# Designing a nanobody against a phage protein

Target, a phage protein: MSKLSRTKGAAYERKVAGMLTEATGIIWRRRVRNHDGDSDVVCDDAALAHISIECKHANTLCLPAWWRQAQEQAGTGVPVLIYRQTGARGESVMIDAHHANASHWPVAGRHTIIMGWDTAMQWLREKIPSKITGPGYI

Starting nanobody, numbered sequentially along the chain: EVQLVESGGGLVQAGESLRLSCAASGSITSIGAAGWYRQPPGKQREGVAAIYIGGNTKYAESVKGRFAISKANAKNTVYLQMNSLRPEDTAVYYCKVAYGGELYWGQGTQVTVSS

This is the structural model for those sequences.
Amino acid sequence: MSKLSRTKGAAYERKVAGMLTEATGIIWRRRVRNHDGDSDVVCDDAALAHISIECKHANTLCLPAWWRQAQEQAGTGVPVLIYRQTGARGESVMIDAHHANASHWPVAGRHTIIMGWDTAMQWLREKIPSKITGPGYI
Amino acid sequence: EVQLVESGGGLVQAGESLRLSCAASGSITSIGAAGWYRQPPGKQREGVAAIYIGGNTKYAESVKGRFAISKANAKNTVYLQMNSLRPEDTAVYYCKVAYGGELYWGQGTQVTVSS
């Protein structure tokens, strides 16, 4: 990995965390850990702990590799790849089609969909519990 | 630096209405997600209503149909219209606003509903 790629990645993760916080009203932050390469955006709310964010900002898209990385990072959780190609108008978000509509795509791991930022935030907000209880919600 | 100022609380009789306001001051271009919370006497703070960037809203079941959250983007202000108030709505009401990747809380405004 180039030094510029690593620097761009860290800054981008902080930007994405802020954008997620704005969209959801729940704090998201870049997680700093004591092991190499573990640098991701995490949510303070346990109800969304299963959402695994992988962020990529690059001149050239490497979606198959990035998606595999997002899946590996998520484990049993829900992988979400947030990415921006240099020069793009905004962020794109890739998820498993199963998590968009399990009736239409009943088997996870077979198909993906890509959404624009606003659409993806609508989808993500549906994961916030419908009842507004406890101090952690907006 | 962002400051939130809540207003509109007070003492009312059951069945009456109140409108709470939460004005964000400072250099703010637009607020993100926003919401209202309340803390009844002797109880934990609980969510009441939320409004998101796209305009969609969520409500606690106990207030659905009686309360309406809205925002005026030009004024960076969030409102809570509270109709058909009940004694159990008595609480300190707080607003919460997302801006600049951070969350801000108001100081709270007391709402007291007498029977």
């Amino acid at each position: 990995m180039s030094k510029l790629s690593r620097t761009k990645g860290a800054a981008y993760e902080r930007k994405v965390a802020g954008m997620l916080t704005e969209a959801t009203g729940i704090i998201w932050r870049r997680r700093v850990r004591n092991h190499d390469g573990d640098s991701d955006v995490v949510c303070d709310d346990a109800a969304l702990a299963h959402i695994s964010i992988e962020c990529k900002h690059a001149n050239t898209l490497c979606l198959p590799a990035w998606w595999r990385q997002a899946q590996e990072q998520a484990g049993t959780g829900v992988p979400v790849l947030i990415y921006r190609q240099t020069g793009a108008r905004g962020e794109s978000v890739m998820i498993d089609a199963h998590h968009a509509n399990a009736s239409h795509w009943p088997v996870a791991g077979r198909h993906t969909i890509i959404m624009g930022w606003d659409t993806a935030m609508q989808w993500l907000r549906e994961k916030i519990p419908s009842k507004i209880t406890g101090p952690g919600y907006i | 630096e962002v400051q939130l100022v809540e207003s509109g609380g007070g003492l009312v009789q059951a069945g009456e209405s109140l409108r709470l306001s939460c004005a964000a001051s400072g250099s703010i271009t637009s607020i993100g997600a926003a919401g209202w919370y309340r803390q009844p006497p002797g109880k934990q703070r609980e969510g009441v209503a939320a409004i998101y960037i796209g305009g969609n809203t969520k409500y606690a079941e106990s207030v659905k149909g009686r309360f309406a959250i809205s925002k005026a983007n030009a004024k960076n202000t969030v409102y809570l219209q509270m109709n058909s108030l009940r004694p159990e709505d008595t609480a300190v009401y707080y607003c919460k606003v997302a801006y600049g990747g951070e969350l801000y809380w108001g100081q709270g405004t007391q709402v007291t509903v007498s029977s």

All structures and binding effects here are computed; none is measured.

## 1. Y52L and G54E

Problem: If Y52L and G54E were made in the nanobody's CDR2, would you predict a stronger or weaker binder?

Solution: Much weaker. Y52 lies against target T24 and R125, while G54 has no lasting contact. The variant has no reliable pose, perhaps because leucine cannot replace the broad aromatic ring. The starting design remains the template, meaning the best design so far.

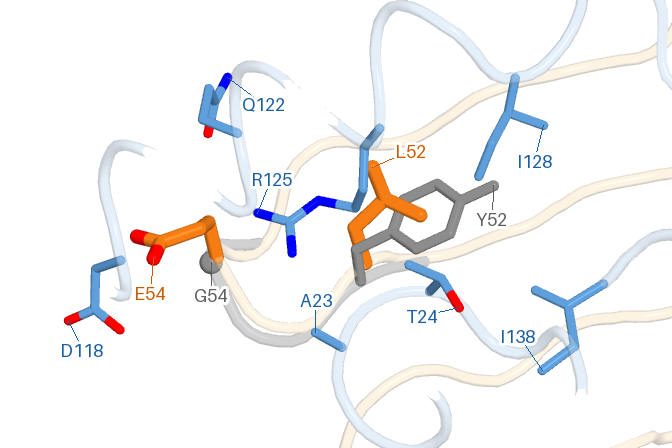
Y52L and G54E, overlaid on the template's pose near target T24 and R125, with old side chains gray, new ones orange and target residues blue. In every panel, a dashed line is a polar contact in that particular model; the discussion ignores those that don't recur across predictions.

## 2. A34I and A50V

Problem: Which direction does predicted binding move with A34I in CDR1 and A50V in CDR2?

Solution: Downward. Binder A50 rests on target I138, which A34 only grazes. Larger, branched side chains may crowd I138, and the model finds no convincing placement. Neither edit is kept.

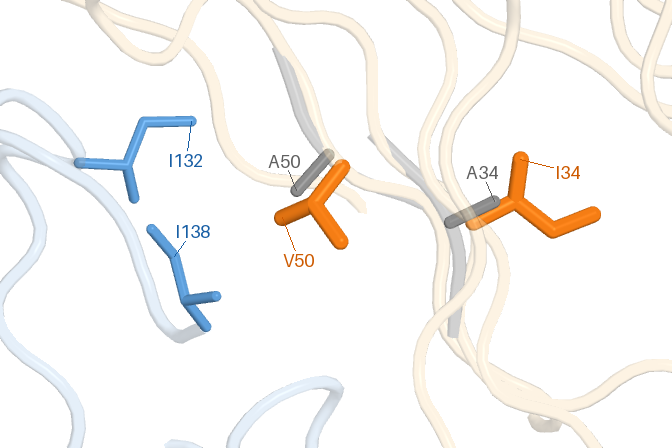
A50V and A34I with target I132 and I138.

## 3. A50F and Y52T

Problem: Tell me whether the CDR2 variant A50F, Y52T gains or loses predicted affinity.

Solution: It loses a great deal, with no dependable pose. Phenylalanine adds bulk where alanine meets target I138, while threonine removes the ring that covers target T24 and R125. Either could be responsible, and the template stands.

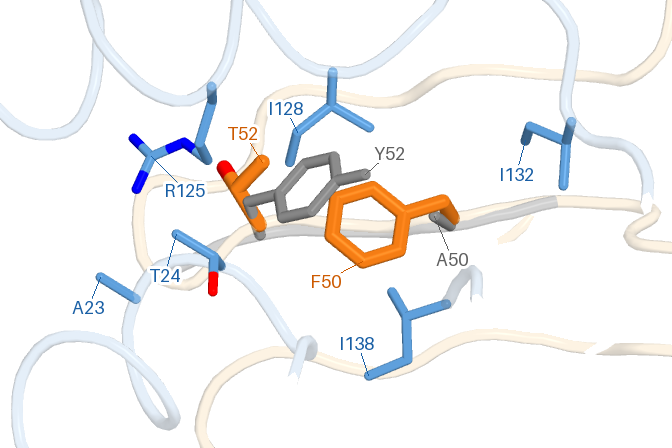
A50F and Y52T on the template's pose, with target T24, R125 and I138.

## 4. N56D and G100L

Problem: With N56D in CDR2 and G100L in CDR3, would you expect a stronger or weaker binder?

Solution: Stronger. Binder N56 only brushes target Q122 and R125, but the similarly sized, negative aspartate forms a salt bridge with R125. Position 100 keeps its backbone hydrogen bond to target E22. The charge pair is the likelier source of the gain, though the edits come together. Both enter the template.

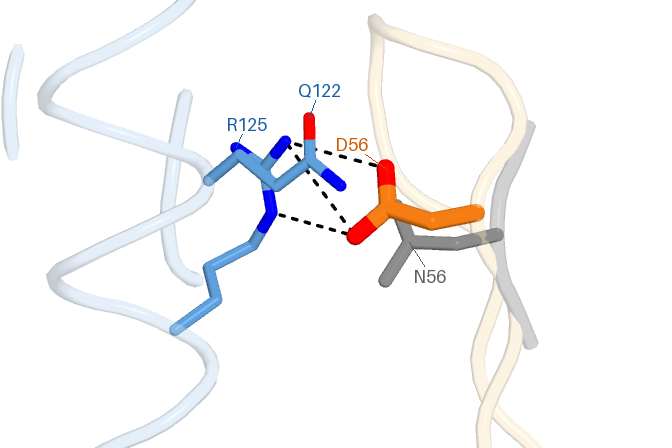
N56D with target Q122 and R125.

## 5. I53N and L103M

Problem: Which way does modelled binding move with I53N in CDR2 and L103M in CDR3?

Solution: Downward. Binder I53 leans on target E22, and polar asparagine gives up that contact. Methionine keeps L103's contacts with target G25 and I27 but trades T21 for I138. Binder K96 also loses its hydrogen bond to the G25 backbone. The new contact apparently cannot repay these losses, and both edits are dropped.

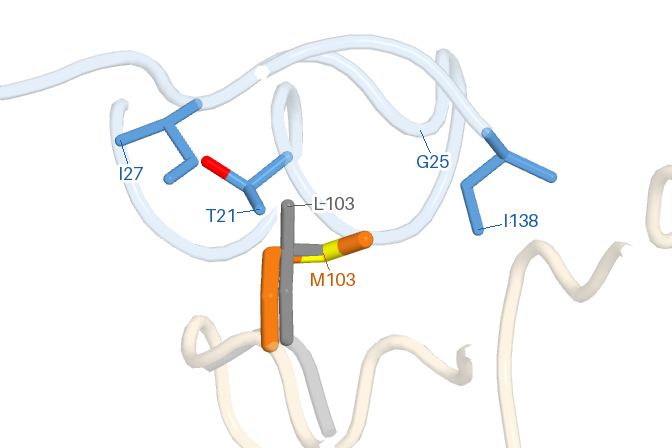
L103M with target T21, G25, I27 and I138.

## 6. K96R and L100S

Problem: Tell me whether the CDR3 variant K96R, L100S is predicted to gain or lose affinity.

Solution: Neither; it is about unchanged. Arginine exchanges lysine's hydrogen bond to the target G25 backbone for bonds to the P135 and Y137 backbones, and lies against P135 and I138. Serine preserves the backbone bond to target E22. Packing elsewhere is gained at target I132 and I138 and lost at Y137 and T21. The trades seem to cancel, so the template stays.

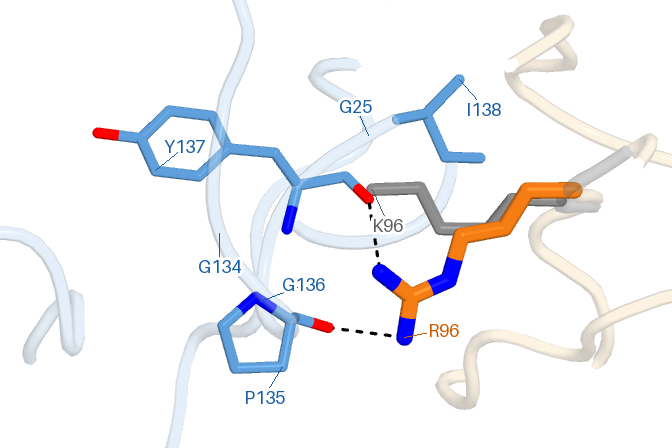
K96R with target G25, P135, Y137 and I138.

## 7. K58W and K96F

Problem: If K58W were made in CDR2 and K96F in CDR3, would the modelled binder be stronger or weaker?

Solution: Far weaker, with no trustworthy pose. Binder K58 donates hydrogen bonds to the backbone of target R125 and I128, and K96 to that of G25. Bulky aromatic rings are probably poor substitutes for flexible amines that reach backbone oxygens. Both lysines stay.

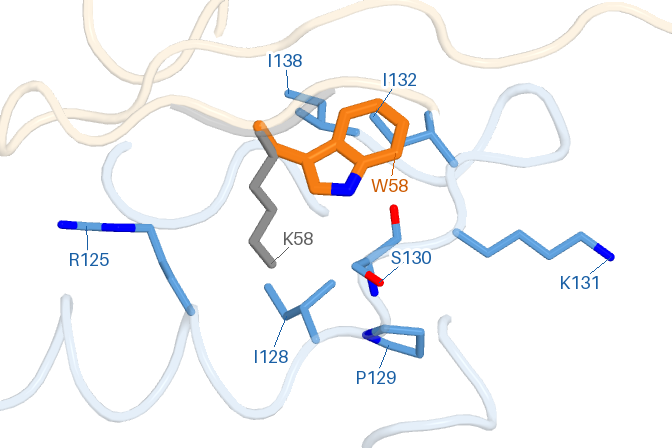
K58W on the template's pose, with target R125, I128 and I132.

## 8. G35P and Y99L

Problem: Which direction does predicted binding take with G35P in CDR1 and Y99L in CDR3?

Solution: Sharply downward. Position 35 has no stable target contact before or after, and position 99 just skims target E22 either way. Framework residue Y37 loses its packing against target Y137, but contacts explain little of so large a drop. Proline may strain the nanobody's backbone, or the tyrosine may support CDR3. The pair is discarded.

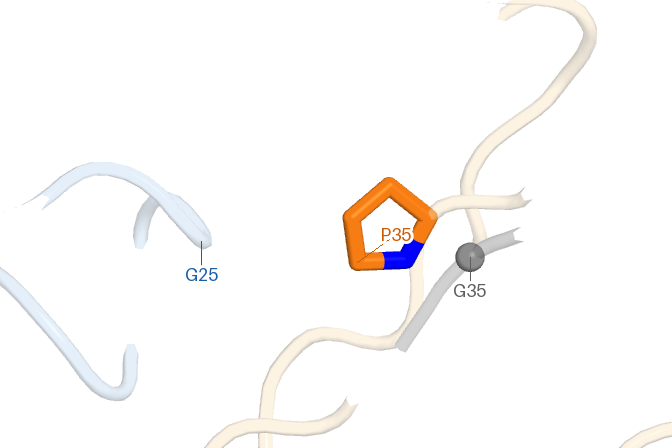
G35P with target G25.

## 9. I53V and L103T

Problem: Tell me whether I53V in CDR2 with L103T in CDR3 gains or loses computed affinity.

Solution: It loses affinity. Valine hardly reaches target E22, where isoleucine sits snugly. Threonine retains target I27 but lets go of T21 and G25. Both side chains are smaller, so lost packing is a plausible cause. The template is unchanged.

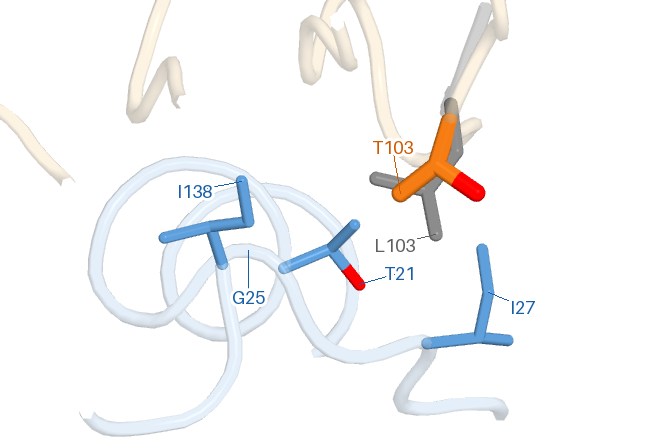
L103T with target T21, G25 and I27.

## 10. L100A and G101S

Problem: If L100A and G101S were made in CDR3, would you predict a stronger or weaker binder?

Solution: Stronger. Alanine keeps position 100's backbone bond to target E22. Position 101 swaps its own backbone bond to E22 for a hydrogen bond to the backbone of target G18, in the same helix, a job that suits a small hydroxyl side chain.

The wider interface shifts too. Binder A98 now meets target T21, A33 meets I138, and Y52 bonds to the I138 backbone. Binder K58 loses its bonds to target R125 and I128, and Y37 its packing on Y137. The gain may reflect this whole rearrangement, and both edits join the template.

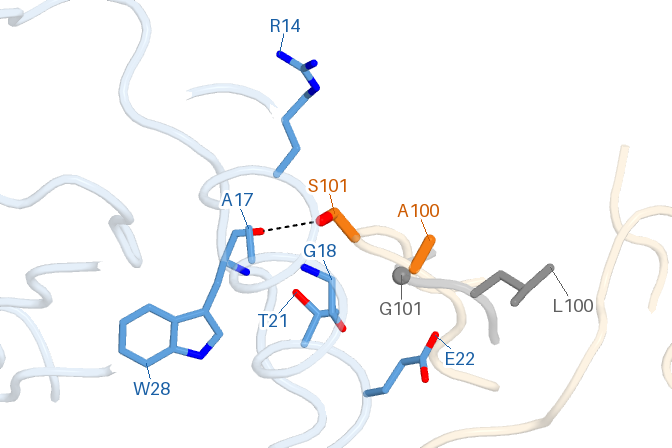
G101S and L100A with target G18, T21 and E22.

## 11. A33S and S101G

Problem: Which way does computed binding move with A33S in CDR1 and S101G in CDR3?

Solution: Steeply downward. Serine at 33 keeps the backbone bond with target E22 and adds bonds to the E22 and A23 backbones, but loses alanine's contact with I138. Glycine at 101 returns from target G18 to E22. Binder Y52's bond to I138 and A98's contact with T21 vanish, while older contacts of K58, K96 and L103 return. Extra hydrogen bonds evidently do not guarantee a better fit, and neither edit is kept.

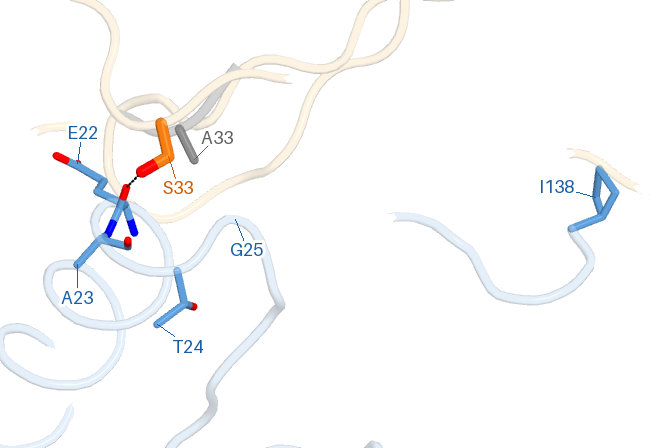
A33S with target E22, A23 and I138.

## 12. D56W and S101R

Problem: Tell me whether D56W in CDR2 with S101R in CDR3 gains or loses predicted affinity.

Solution: It loses affinity. Tryptophan packs against and hydrogen-bonds to target Q122, but forfeits the R125 salt bridge. Arginine trades the bond to target G18 for packing along R14, A17 and G18, bringing its positive charge close to that of R14. Both changes look electrostatically unfavorable, and the template stays.

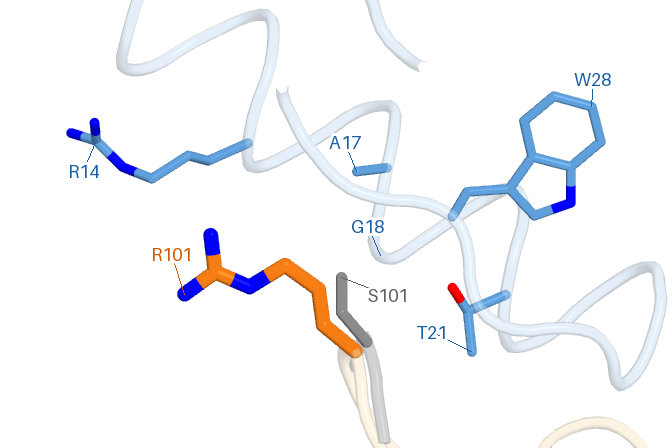
S101R with target R14, A17 and G18.

## 13. K96V and A98H

Problem: With K96V and A98H in CDR3, would you expect a stronger or weaker binder?

Solution: Much weaker, and the pose becomes uncertain. In this template, K96 bonds to the backbone of target P135 and Y137 and lies along I138. Valine has neither the reach nor the donor group, and histidine may be too large where A98 meets target T21. Both edits are set aside.

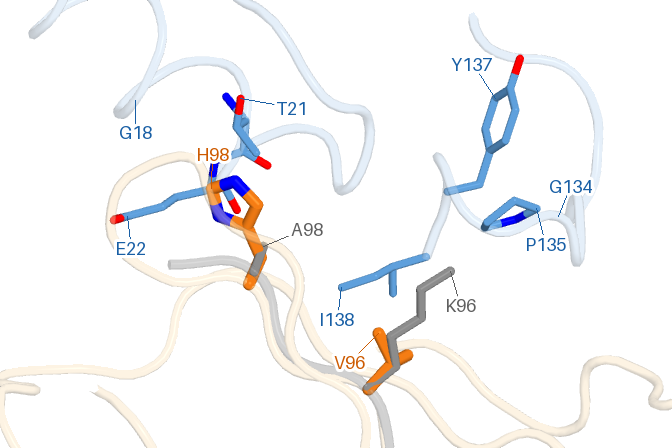
A98H and K96V on the template's pose, with target T21, P135, Y137 and I138.

## 14. D56N and S101T

Problem: Which direction does modelled binding move with D56N in CDR2 and S101T in CDR3?

Solution: Downward. Neutral asparagine loses the salt bridge and only grazes target Q122 and R125. Threonine still has a hydroxyl, yet it touches target A17 instead of bonding to G18, perhaps because its methyl group changes the fit. D56 and S101 remain.

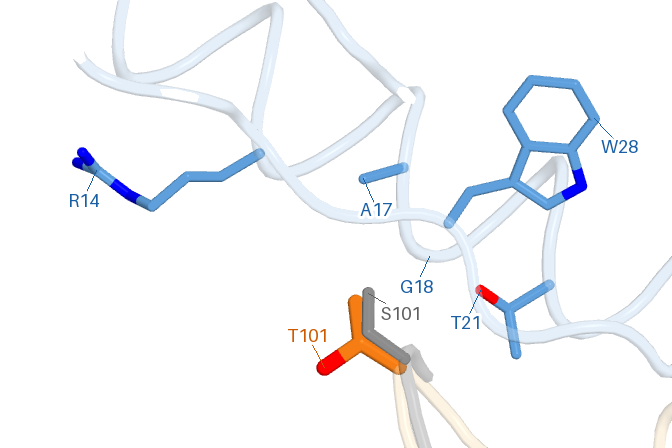
S101T with target A17 and G18.

## 15. D56E and Y99L

Problem: Tell me whether D56E in CDR2 with Y99L in CDR3 is expected to gain or lose affinity.

Solution: It loses heavily. Glutamate preserves the salt bridge with target R125, and position 99 still only skims E22. Binder A98 shifts from target T21 to E22, and I53 picks up A23. These modest changes hardly explain the drop. Y99L also appears in step 8, which casts suspicion on it without clearing glutamate. The template holds.

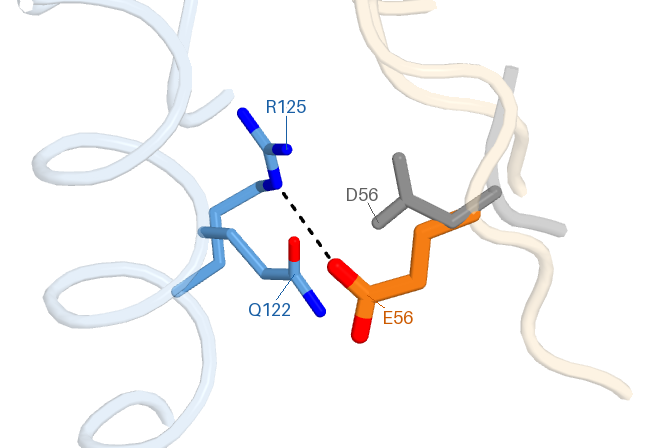
D56E with target Q122 and R125.

## 16. D56Y and Y99N

Problem: If D56Y were made in CDR2 and Y99N in CDR3, would the predicted binder be stronger or weaker?

Solution: Far weaker, with no credible pose. Tyrosine at 56 removes the charge that pairs with target R125. Y99 has little contact with target E22 to lose, so any cost of replacing it may lie in the loop's shape. Neither edit carries forward.

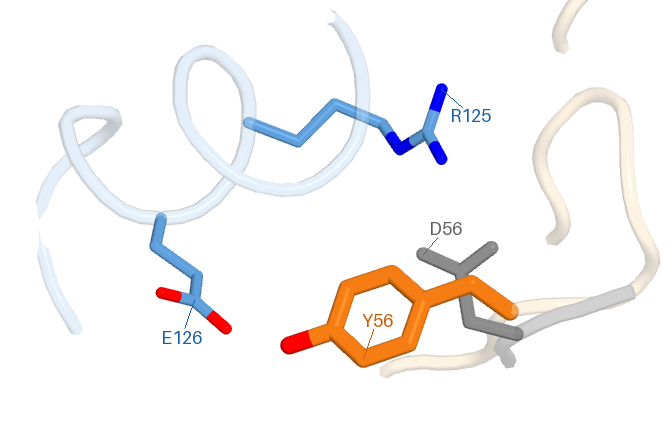
D56Y with target R125 and E126.

## 17. A50L and Y99N

Problem: Which way does predicted binding go with A50L in CDR2 and Y99N in CDR3?

Solution: A long way down. As with valine and phenylalanine, leucine in place of the alanine beside target I138 comes without a reliable pose. Crowding is plausible, but Y99 is also replaced, so the blame cannot be divided. The template stays.

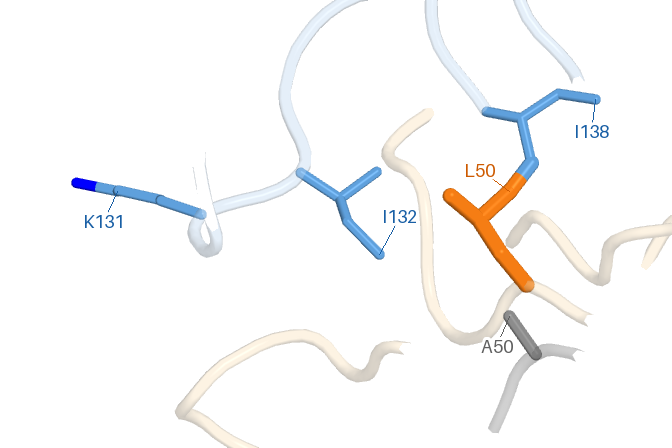
A50L on the template's pose, with target K131, I132 and I138.

## 18. Y52H and V97W

Problem: Tell me whether Y52H in CDR2 with V97W in CDR3 gains or loses modelled affinity.

Solution: It loses a great deal, and no settled pose emerges. Binder Y52 covers target T24 and R125 and bonds to the I138 backbone, a span histidine may be too short to match. Tryptophan also adds considerable bulk where V97 only brushes I138. Both edits are dropped.

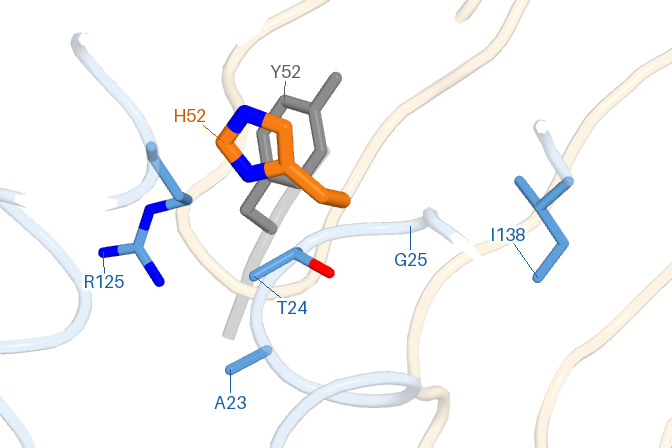
Y52H with target T24, R125 and I138.

## What this target wants from a binder

The best design is the template from step 10, which differs from the start by N56D, G100A and G101S. It is predicted to bind far better than the start, with moderate confidence in the modelled interface.

Final nanobody: EVQLVESGGGLVQAGESLRLSCAASGSITSIGAAGWYRQPPGKQREGVAAIYIGGDTKYAESVKGRFAISKANAKNTVYLQMNSLRPEDTAVYYCKVAYASELYWGQGTQVTVSS

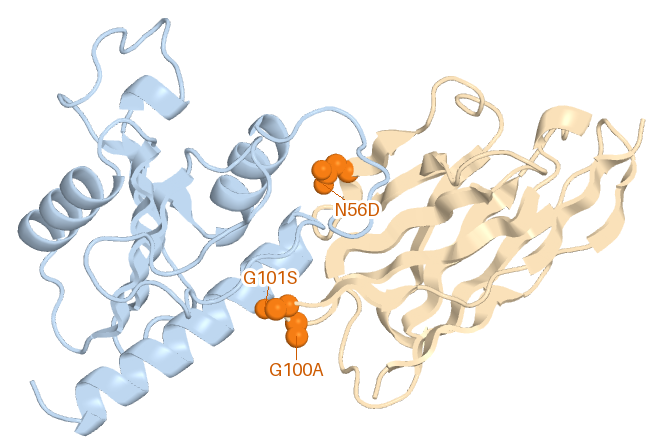
The final complex, with the target pale blue, the binder pale orange and side chains that differ from the start as orange spheres.

The predictions favor a binder that holds both the target's G18 to T24 helix and its tail around I138, with a negative charge facing R125. Because edits come in pairs, each preference is an inference.

Along the helix, they favor backbone bonds to target E22 from binder positions 33 and 100, small A98 against T21, and serine at 101 bonding to G18. Hydrophobic I53 and L103 supply packing against target E22 and I27.

At the tail, they favor alanines at 33 and 50 beside target I138, with Y37 and a long, positive donor at 96 bonding to the target backbone. Binder Y52 links helix and tail, while aspartate at 56 pairs with target R125.

The predictions argue against bulk at 50, smaller side chains at 52, 53 or 103, an uncharged residue at 56 or 96, and positive charge near target R14. They also favor keeping Y99: although it hardly contacts the target, every variant that replaces it fares far worse.